The surface this nanobody covers is a mostly helical patch on a bacteriocin immunity protein from Streptococcus cuniculipharyngis. It mixes small and medium hydrophobic side chains with polar and positively charged ones, so it offers a binder both nonpolar packing and hydrogen bonds.

The target sequence is: MCLTIDKEDKLMTEQENIRQVLADPKVQAKPKLSQLFSVALTRLDTEQASQVMPSLMYDISLYLTLNHYTAPKSVLDFAQTYQKTYHQARGIGSALRMLAQSLTSLK

The starting nanobody (VHH) is: EVQLVESGGGLVQAGGSLRLSCAASGSISGINNAGWYRQAPGKQRVVVASILIGNIKLYSNSVKGRFTISRDNAKNTVYLQMNSLKPEDTAVYYCWLYDSSDNEYWGQGTQVTVSS

Predicted complex (target, then binder):
């Protein structure tokens, strides 16, 4: 009987969340967007999440800024999941939270 | 105009194997994201497998462990190895890809029929 290592317990890993984003057909149809996640997933093979995830969150923020704050829902949900954990010193998490609030309140 | 051409479909007994190929009819600048979807008669199109930049391979739950997507960048060709085929795999299989310039390409489809 082998008890599996309960890495991150019942929470999904960064790799698993990235793979869920990459599985979204709307993301696959946007190669420049999917490339941000693919590169991050590859880096996680050899680097720690604390090194990779801040770069990914910055790249997502830049993508949103350049694309009229529009992205597939899977990307927005991903960003919201990690905004507090992996923000950069410049407040990337706060910027993403403010952006998400602006998009949901637009009319 | 460049189009994708699928090949390797046909009739196979349950438990058998087929290998689908997908190649461009002309020059493309390379392969970024590519994949396969399928459509059974009277059903919606469904995703089968994708291969993304960085050699990231994704599969639907219904095909995991049986199908393998791959590509040959030198030939600008995408493959789908289908093993342990089941009657429920009967469908038209469509290939898609994006080249290095983000141009989208689609195939015409190839029939796969799995008899019980």
């Amino acid at each position: 009987m082998c008890l599996t290592i309960d890495k991150e317990d019942k929470l999904m890993t960064e790799q698993e969340n990235i793979r869920q984003v990459l599985a979204d057909p709307k993301v696959q149809a946007k190669p420049k967007l999917s490339q941000l996640f693919s590169v991050a997933l590859t880096r996680l093979d050899t680097e720690q999440a604390s090194q990779v995830m801040p770069s990914l969150m910055y790249d997502i923020s830049l993508y949103l800024t350049l694309n009229h704050y529009t992205a597939p829902k899977s990307v927005l949900d991903f960003a919201q999941t990690y905004q507090k954990t992996y923000h950069q010193a410049r407040g990337i998490g706060s910027a993403l939270r403010m952006l998400a609030q602006s998009l949901t309140s637009l009319k | 105009e460049v189009q994708l051409v699928e090949s390797g479909g046909g009739l196979v007994q349950a438990g058998g194997s087929l290998r689908l190929s997908c190649a461009a009819s002309g020059s493309i600048s390379g392969i970024n994201n590519a994949g396969w979807y399928r459509q059974a008669p009277g059903k919606q199109r469904v995703v089968v497998a994708s291969i993304l930049i960085g050699n990231i391979k994704l599969y639907s739950n219904s095909v995991k462990g049986r199908f393998t997507i791959s590509r040959d960048n030198a030939k600008n060709t995408v493959y789908l190895q289908m093993n342990s085929l089941k009657p429920e795999d009967t469908a038209v299989y469509y290939c898609w890809l994006y080249d290095s310039s983000d141009n989208e390409y689609w195939g015409q489809g190839t029939q796969v029929t799995v008899s019980s």

All structures here are computer models, and every effect on binding is predicted from them rather than measured. Residues are numbered sequentially along each chain, not by an antibody scheme. Each trial makes one substitution in the parent, meaning the best design so far, and is compared with it.

At the start, the binder's CDR2 lies across the target from Arg19 to Leu41, with Leu52, Ile53, Ile56 and Leu58 supplying hydrophobic contacts and Lys57 a backbone hydrogen bond. Binder Ser50 in CDR2 and Asn33 in CDR1 both hydrogen-bond to target Gln28. In CDR3, Tyr98 meets target Ala29 and Pro31, and Asp102 also rests against Pro31.

The first trial, G54S in CDR2, ranks far lower than the starting design. Binder Gly54 only grazes target Thr42, and with serine the model cannot place the nanobody reliably. So slight a contact does not explain the loss. Glycine can adopt backbone angles that other residues find costly, and the loop may need that freedom here.

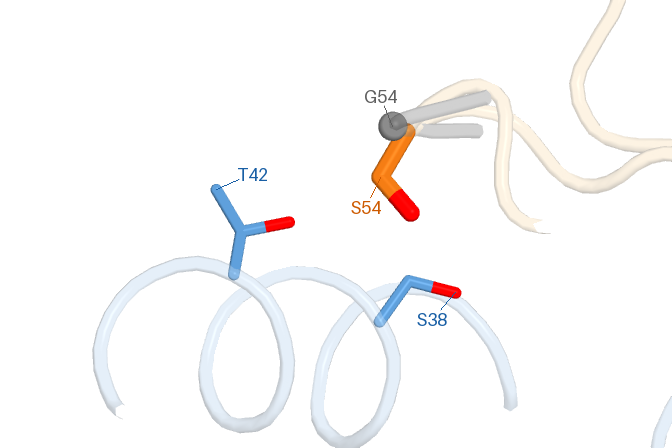
G54S, laid onto the parent's pose near target Ser38 and Thr42, with the old side chain in gray, the new one in orange and target residues in blue. The close-ups each come from a single predicted structure, whose polar contacts are dashed; the text counts only contacts that most of the models share.

With L58I, also in CDR2, predicted affinity increases. The binder's leucine lies against target Leu22 and Ala23, whereas isoleucine keeps only Ala23. The two side chains are equal in size, but isoleucine branches closer to the backbone and favors an extended strand, which might steady this part of the binder. The contacts alone do not account for the gain. L58I is carried forward.

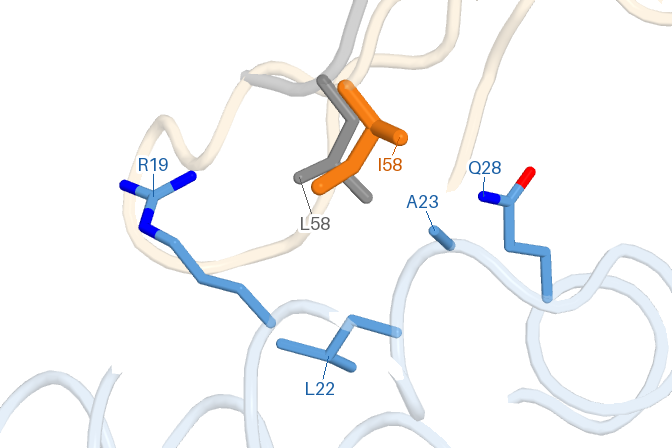
L58I beside target Arg19, Leu22, Ala23 and Gln28.

I53L makes the opposite exchange in the same loop and ranks higher. In the parent, binder Ile53 presses against target Gln35 and Ser38, while leucine packs against Gln35 alone. Again the contacts offer no clear reason, although moving the branch outward may let the side chain settle more comfortably along the helix. The parent now carries L58I and I53L.

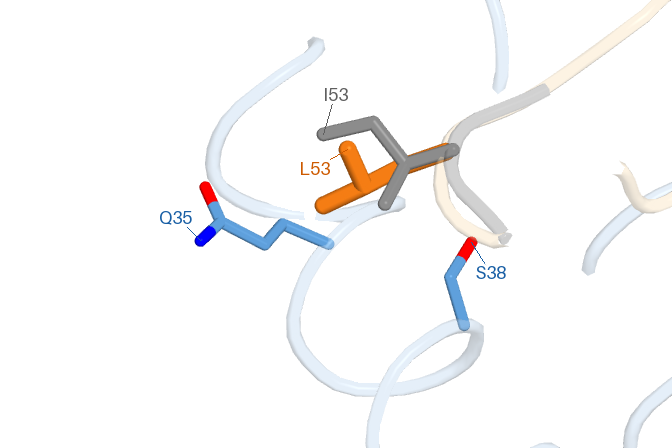
I53L beside target Gln35 and Ser38.

Predicted affinity decreases with I58V. Valine still touches target Ala23, but the neighboring binder residue, Lys57, loses its backbone hydrogen bond to target Arg19. Valine shares isoleucine's branching and is one carbon shorter, so branching alone is apparently not enough. The extra bulk may help seat this edge of CDR2, and Ile58 stays.

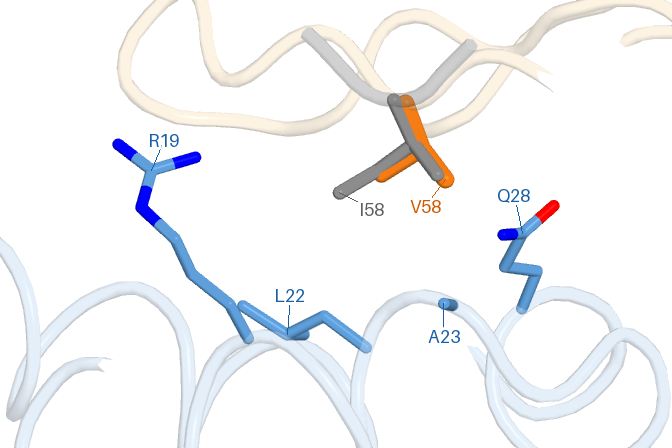
I58V with target Arg19, Leu22, Ala23 and Gln28.

The L52V variant is predicted to bind far worse. Binder Leu52 sits in the middle of the CDR2 contact area, against target Leu22 and Gln28, and the valine version yields no dependable binding arrangement. Valine is hydrophobic too, so the likely problem is fit: a shorter side chain may not bridge those two residues.

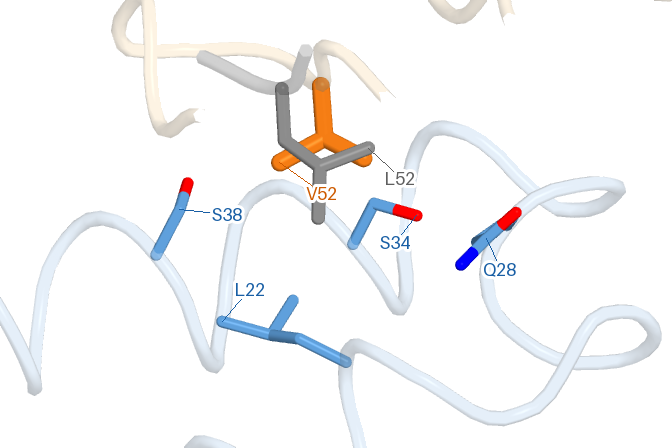
L52V among target Leu22, Gln28, Ser34 and Ser38.

In CDR1, N33L ranks far below the parent. Binder Asn33 forms two hydrogen bonds, one to the backbone of target Gln28 and one to Ser34. Leucine is similar in size but can form neither with its side chain, and the modelled complex becomes uncertain. A nonpolar group here would probably cover polar target atoms without giving them partners.

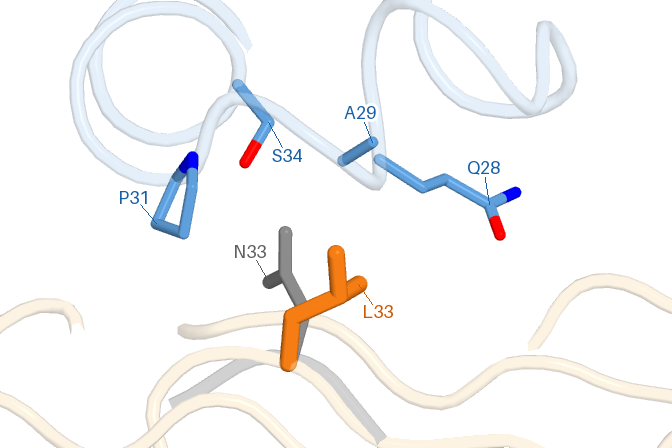
N33L, overlaid on the parent's pose, with target Gln28, Ala29, Pro31 and Ser34.

S50N brings a large decrease in predicted affinity. Binder Ser50 in CDR2 hydrogen-bonds to target Gln28, and with asparagine no convincing pose emerges. Asparagine can also form hydrogen bonds, but it is bulkier and holds its polar atoms farther from the backbone. The site may have room only for something as compact as serine.

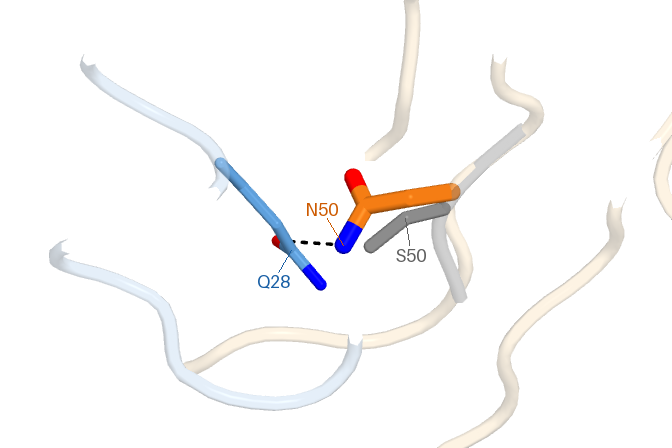
S50N next to target Gln28.

The design with N33A is predicted to bind much worse than the parent. Alanine removes the amide that links the binder to target Gln28 and Ser34, and the model no longer settles on a placement. Since so small a residue is unlikely to crowd anything, this result and N33L together point to the missing hydrogen bonds.

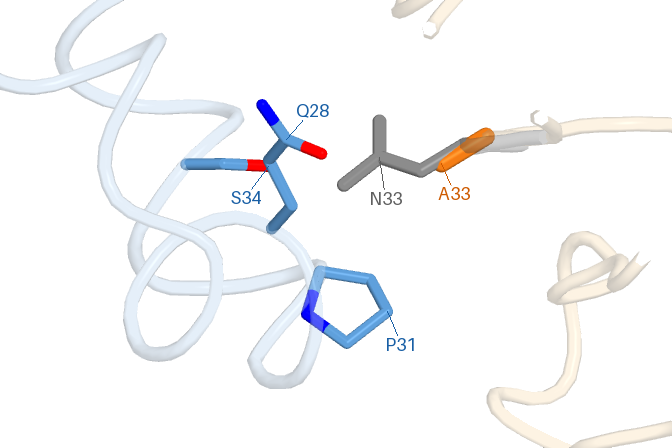
N33A, overlaid on the parent's pose, near target Gln28, Pro31 and Ser34.

S50I ranks far lower as well. Isoleucine replaces the binder hydroxyl that bonds to target Gln28 with a branched hydrocarbon, leaving the binding geometry unresolved. A polar and a nonpolar replacement have now both fared badly, and both are larger than serine, which supports the idea that space is tight.

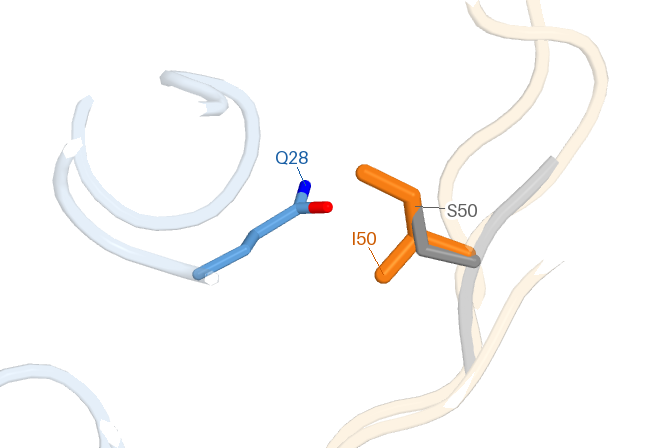
S50I, overlaid on the parent's pose, next to target Gln28.

D102E in CDR3 is predicted to bind better. In the parent, binder Asp102 lies against target Pro31 and Lys32 and forms a salt bridge with that lysine. Glutamate keeps the negative charge, adds one methylene and changes partners, packing against and pairing with Lys30 in the target's loop. Elsewhere, binder Asn33 gains contact with Pro31, while binder Ile56 loses contact with Leu22 and Ser38. The longer reach plausibly allows a better-placed charge pair, though the accompanying adjustments may also matter. D102E joins L58I and I53L in the parent.

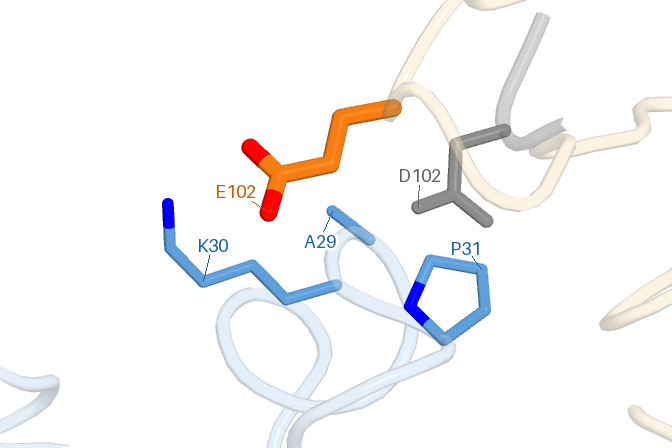
D102E with target Ala29, Lys30 and Pro31, the old binder laid onto the new pose.

K57T leaves predicted affinity essentially unchanged. This CDR2 position bonds to target Arg19 through its backbone, and threonine does so just as lysine does. Binder Tyr98 picks up a contact with target Gln28, to no evident benefit. A backbone interaction can survive a considerable change in side-chain length and charge, as it does here. The parent keeps Lys57.

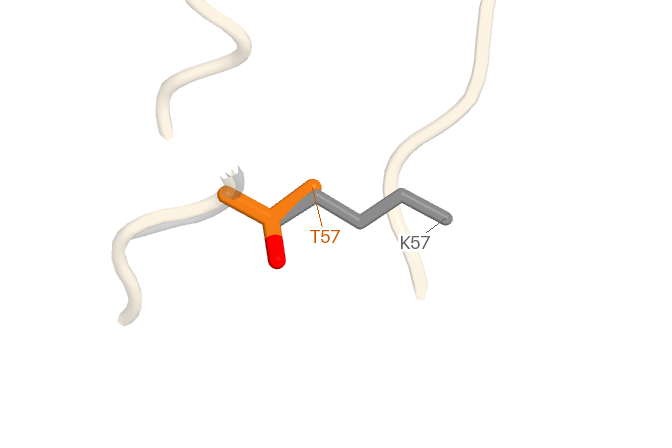
K57T, with no target residue close enough to be drawn.

Predicted affinity falls sharply with L52F. Where the binder's leucine touches target Leu22 and Gln28, phenylalanine touches Leu22, Ser34 and Ser38, and the nanobody shifts on the target. Binder Ile56 gains contact with Ser38, and binder Trp96 and Tyr98 with Gln28. However, the Lys57 hydrogen bond to target Arg19 disappears, as does the packing of Ile58 on Ala23 and of Asn33 on Pro31. The ring seems to be accommodated only by displacing the rest of the interface, a cost the new contacts do not repay.

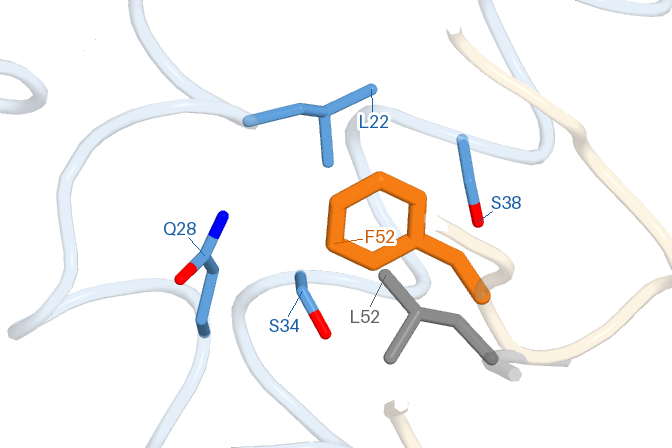
L52F among target Leu22, Gln28, Ser34 and Ser38.

W96L, at the base of CDR3, ranks far lower. Binder Trp96 makes only marginal contact with target Gln28, yet the leucine variant cannot be positioned with any certainty. Direct contact does not explain this. The large indole ring may support the surrounding binder side chains and loops that do meet the target.

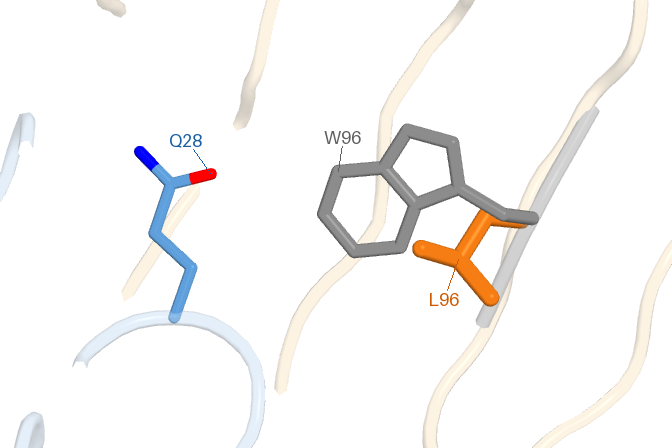
W96L, overlaid on the parent's pose, near target Gln28.

The N33D variant is predicted to bind far worse. Binder Asn33 now rests on target Pro31 in addition to bonding with Gln28 and Ser34, and aspartate gives no trustworthy complex despite its nearly identical shape. It trades the amide NH2 for a charged oxygen, and so cannot donate a hydrogen bond. That suggests the site needs a neutral donor, probably for the backbone carbonyl of Gln28.

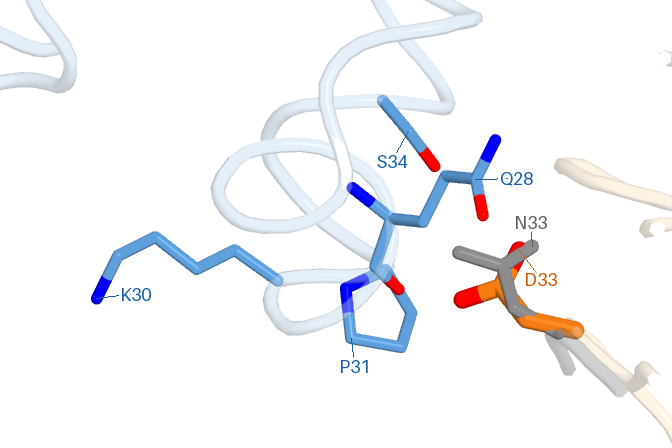
N33D, overlaid on the parent's pose, with target Gln28, Lys30, Pro31 and Ser34.

G30S in CDR1 ranks about level with the parent. Neither glycine nor serine at this binder position makes lasting contact with the target. Binder Ile56 gains contact with target Ser38, and Trp96 and Tyr98 with Gln28, without moving the ranking. Unlike Gly54, this glycine appears to tolerate a small side chain, but the substitution is not carried forward.

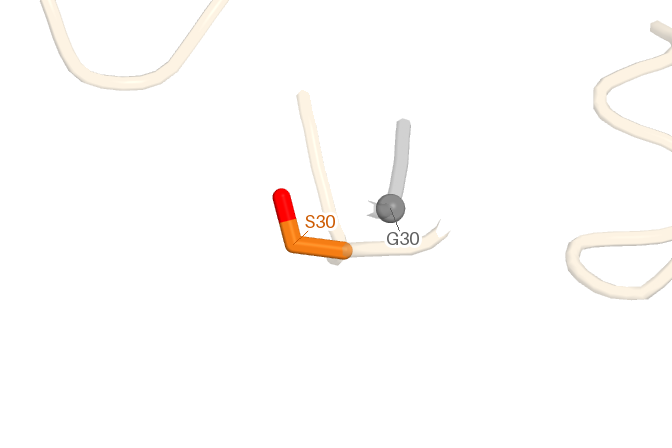
G30S, with no target residue near enough to be shown.

L52Y causes a steep drop in predicted affinity. Tyrosine puts a ring and a hydroxyl where the binder's leucine fits against target Leu22 and Gln28, and the model finds no reliable way to seat it. With the smaller valine and both aromatic residues ranking far lower, this position seems to select closely for leucine's size and shape.

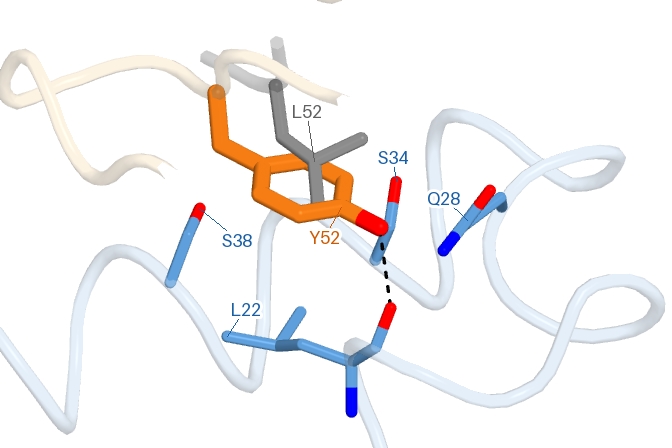
L52Y among target Leu22, Gln28, Ser34 and Ser38.

N33A, tried again now that the parent contains D102E, once more ranks far lower. Alanine gives up the amide that bonds to target Gln28 and Ser34, along with most of the side chain that meets Pro31, and the pose is again indeterminate. The improvement in CDR3 does not appear to relieve the dependence on binder Asn33.

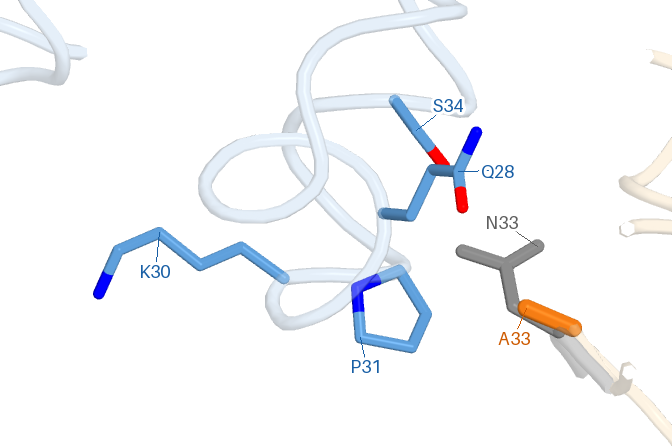
N33A, overlaid on the parent's pose, near target Gln28, Lys30, Pro31 and Ser34.

With D99N in CDR3, the nanobody is predicted to bind much worse. Binder Asp99 only brushes target Pro31, and asparagine makes no consistent target contact. The pose shifts, and over in CDR2, Leu53 loses its backbone hydrogen bond to target Ser38. The local contacts leave this unexplained. The negative charge may help shape CDR3, or may complement the lysines on either side of Pro31 from a distance.

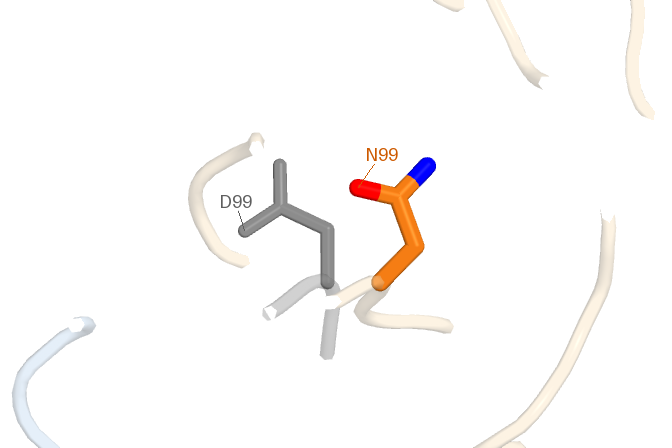
D99N, with the old binder laid onto the new pose and no target residue close enough to be drawn.

The best design overall combines I53L, L58I and D102E. It ranks far higher than the starting nanobody, and its predicted interface is moderately confident.

Its sequence is: EVQLVESGGGLVQAGGSLRLSCAASGSISGINNAGWYRQAPGKQRVVVASILLGNIKIYSNSVKGRFTISRDNAKNTVYLQMNSLKPEDTAVYYCWLYDSSENEYWGQGTQVTVSS

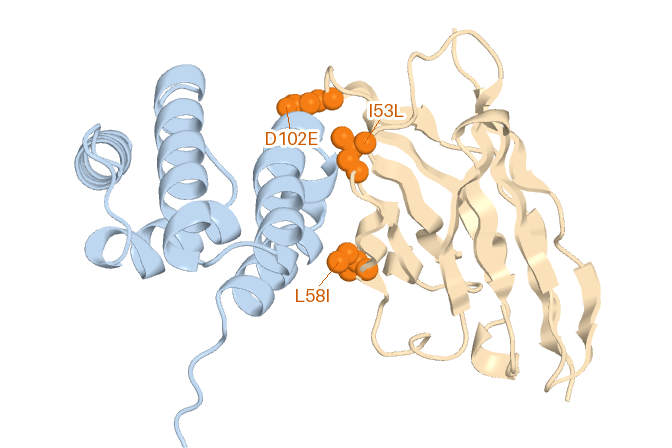
The whole final complex, with the target in pale blue, the binder in pale orange and the side chains changed by I53L, L58I and D102E as orange spheres.

For this target, the predictions favor a closely fitted core around its Gln28. The binder is best served by the neutral amide of Asn33 bonding to the Gln28 backbone and Ser34, the small hydroxyl of Ser50 bonding to Gln28, and Leu52 fitted against Leu22 and Gln28. They argue against nonpolar or acidic residues at binder position 33, larger ones at 50, and shorter or aromatic ones at 52.

Around that core, the predicted gains come from small changes in shape and reach: leucine at binder position 53 against target Gln35, isoleucine at 58 against Ala23, where valine does worse, and glutamate at 102 paired with Lys30. Binder Ile56 on target Leu41 and Tyr98 on Ala29 and Pro31 add further packing, though neither was varied. Binder position 57, which holds Arg19 through its backbone, accepts lysine or threonine, and position 30 accepts glycine or serine. The predictions also favor keeping binder Gly54, Trp96 and Asp99, which hardly touch the target but were each costly to replace.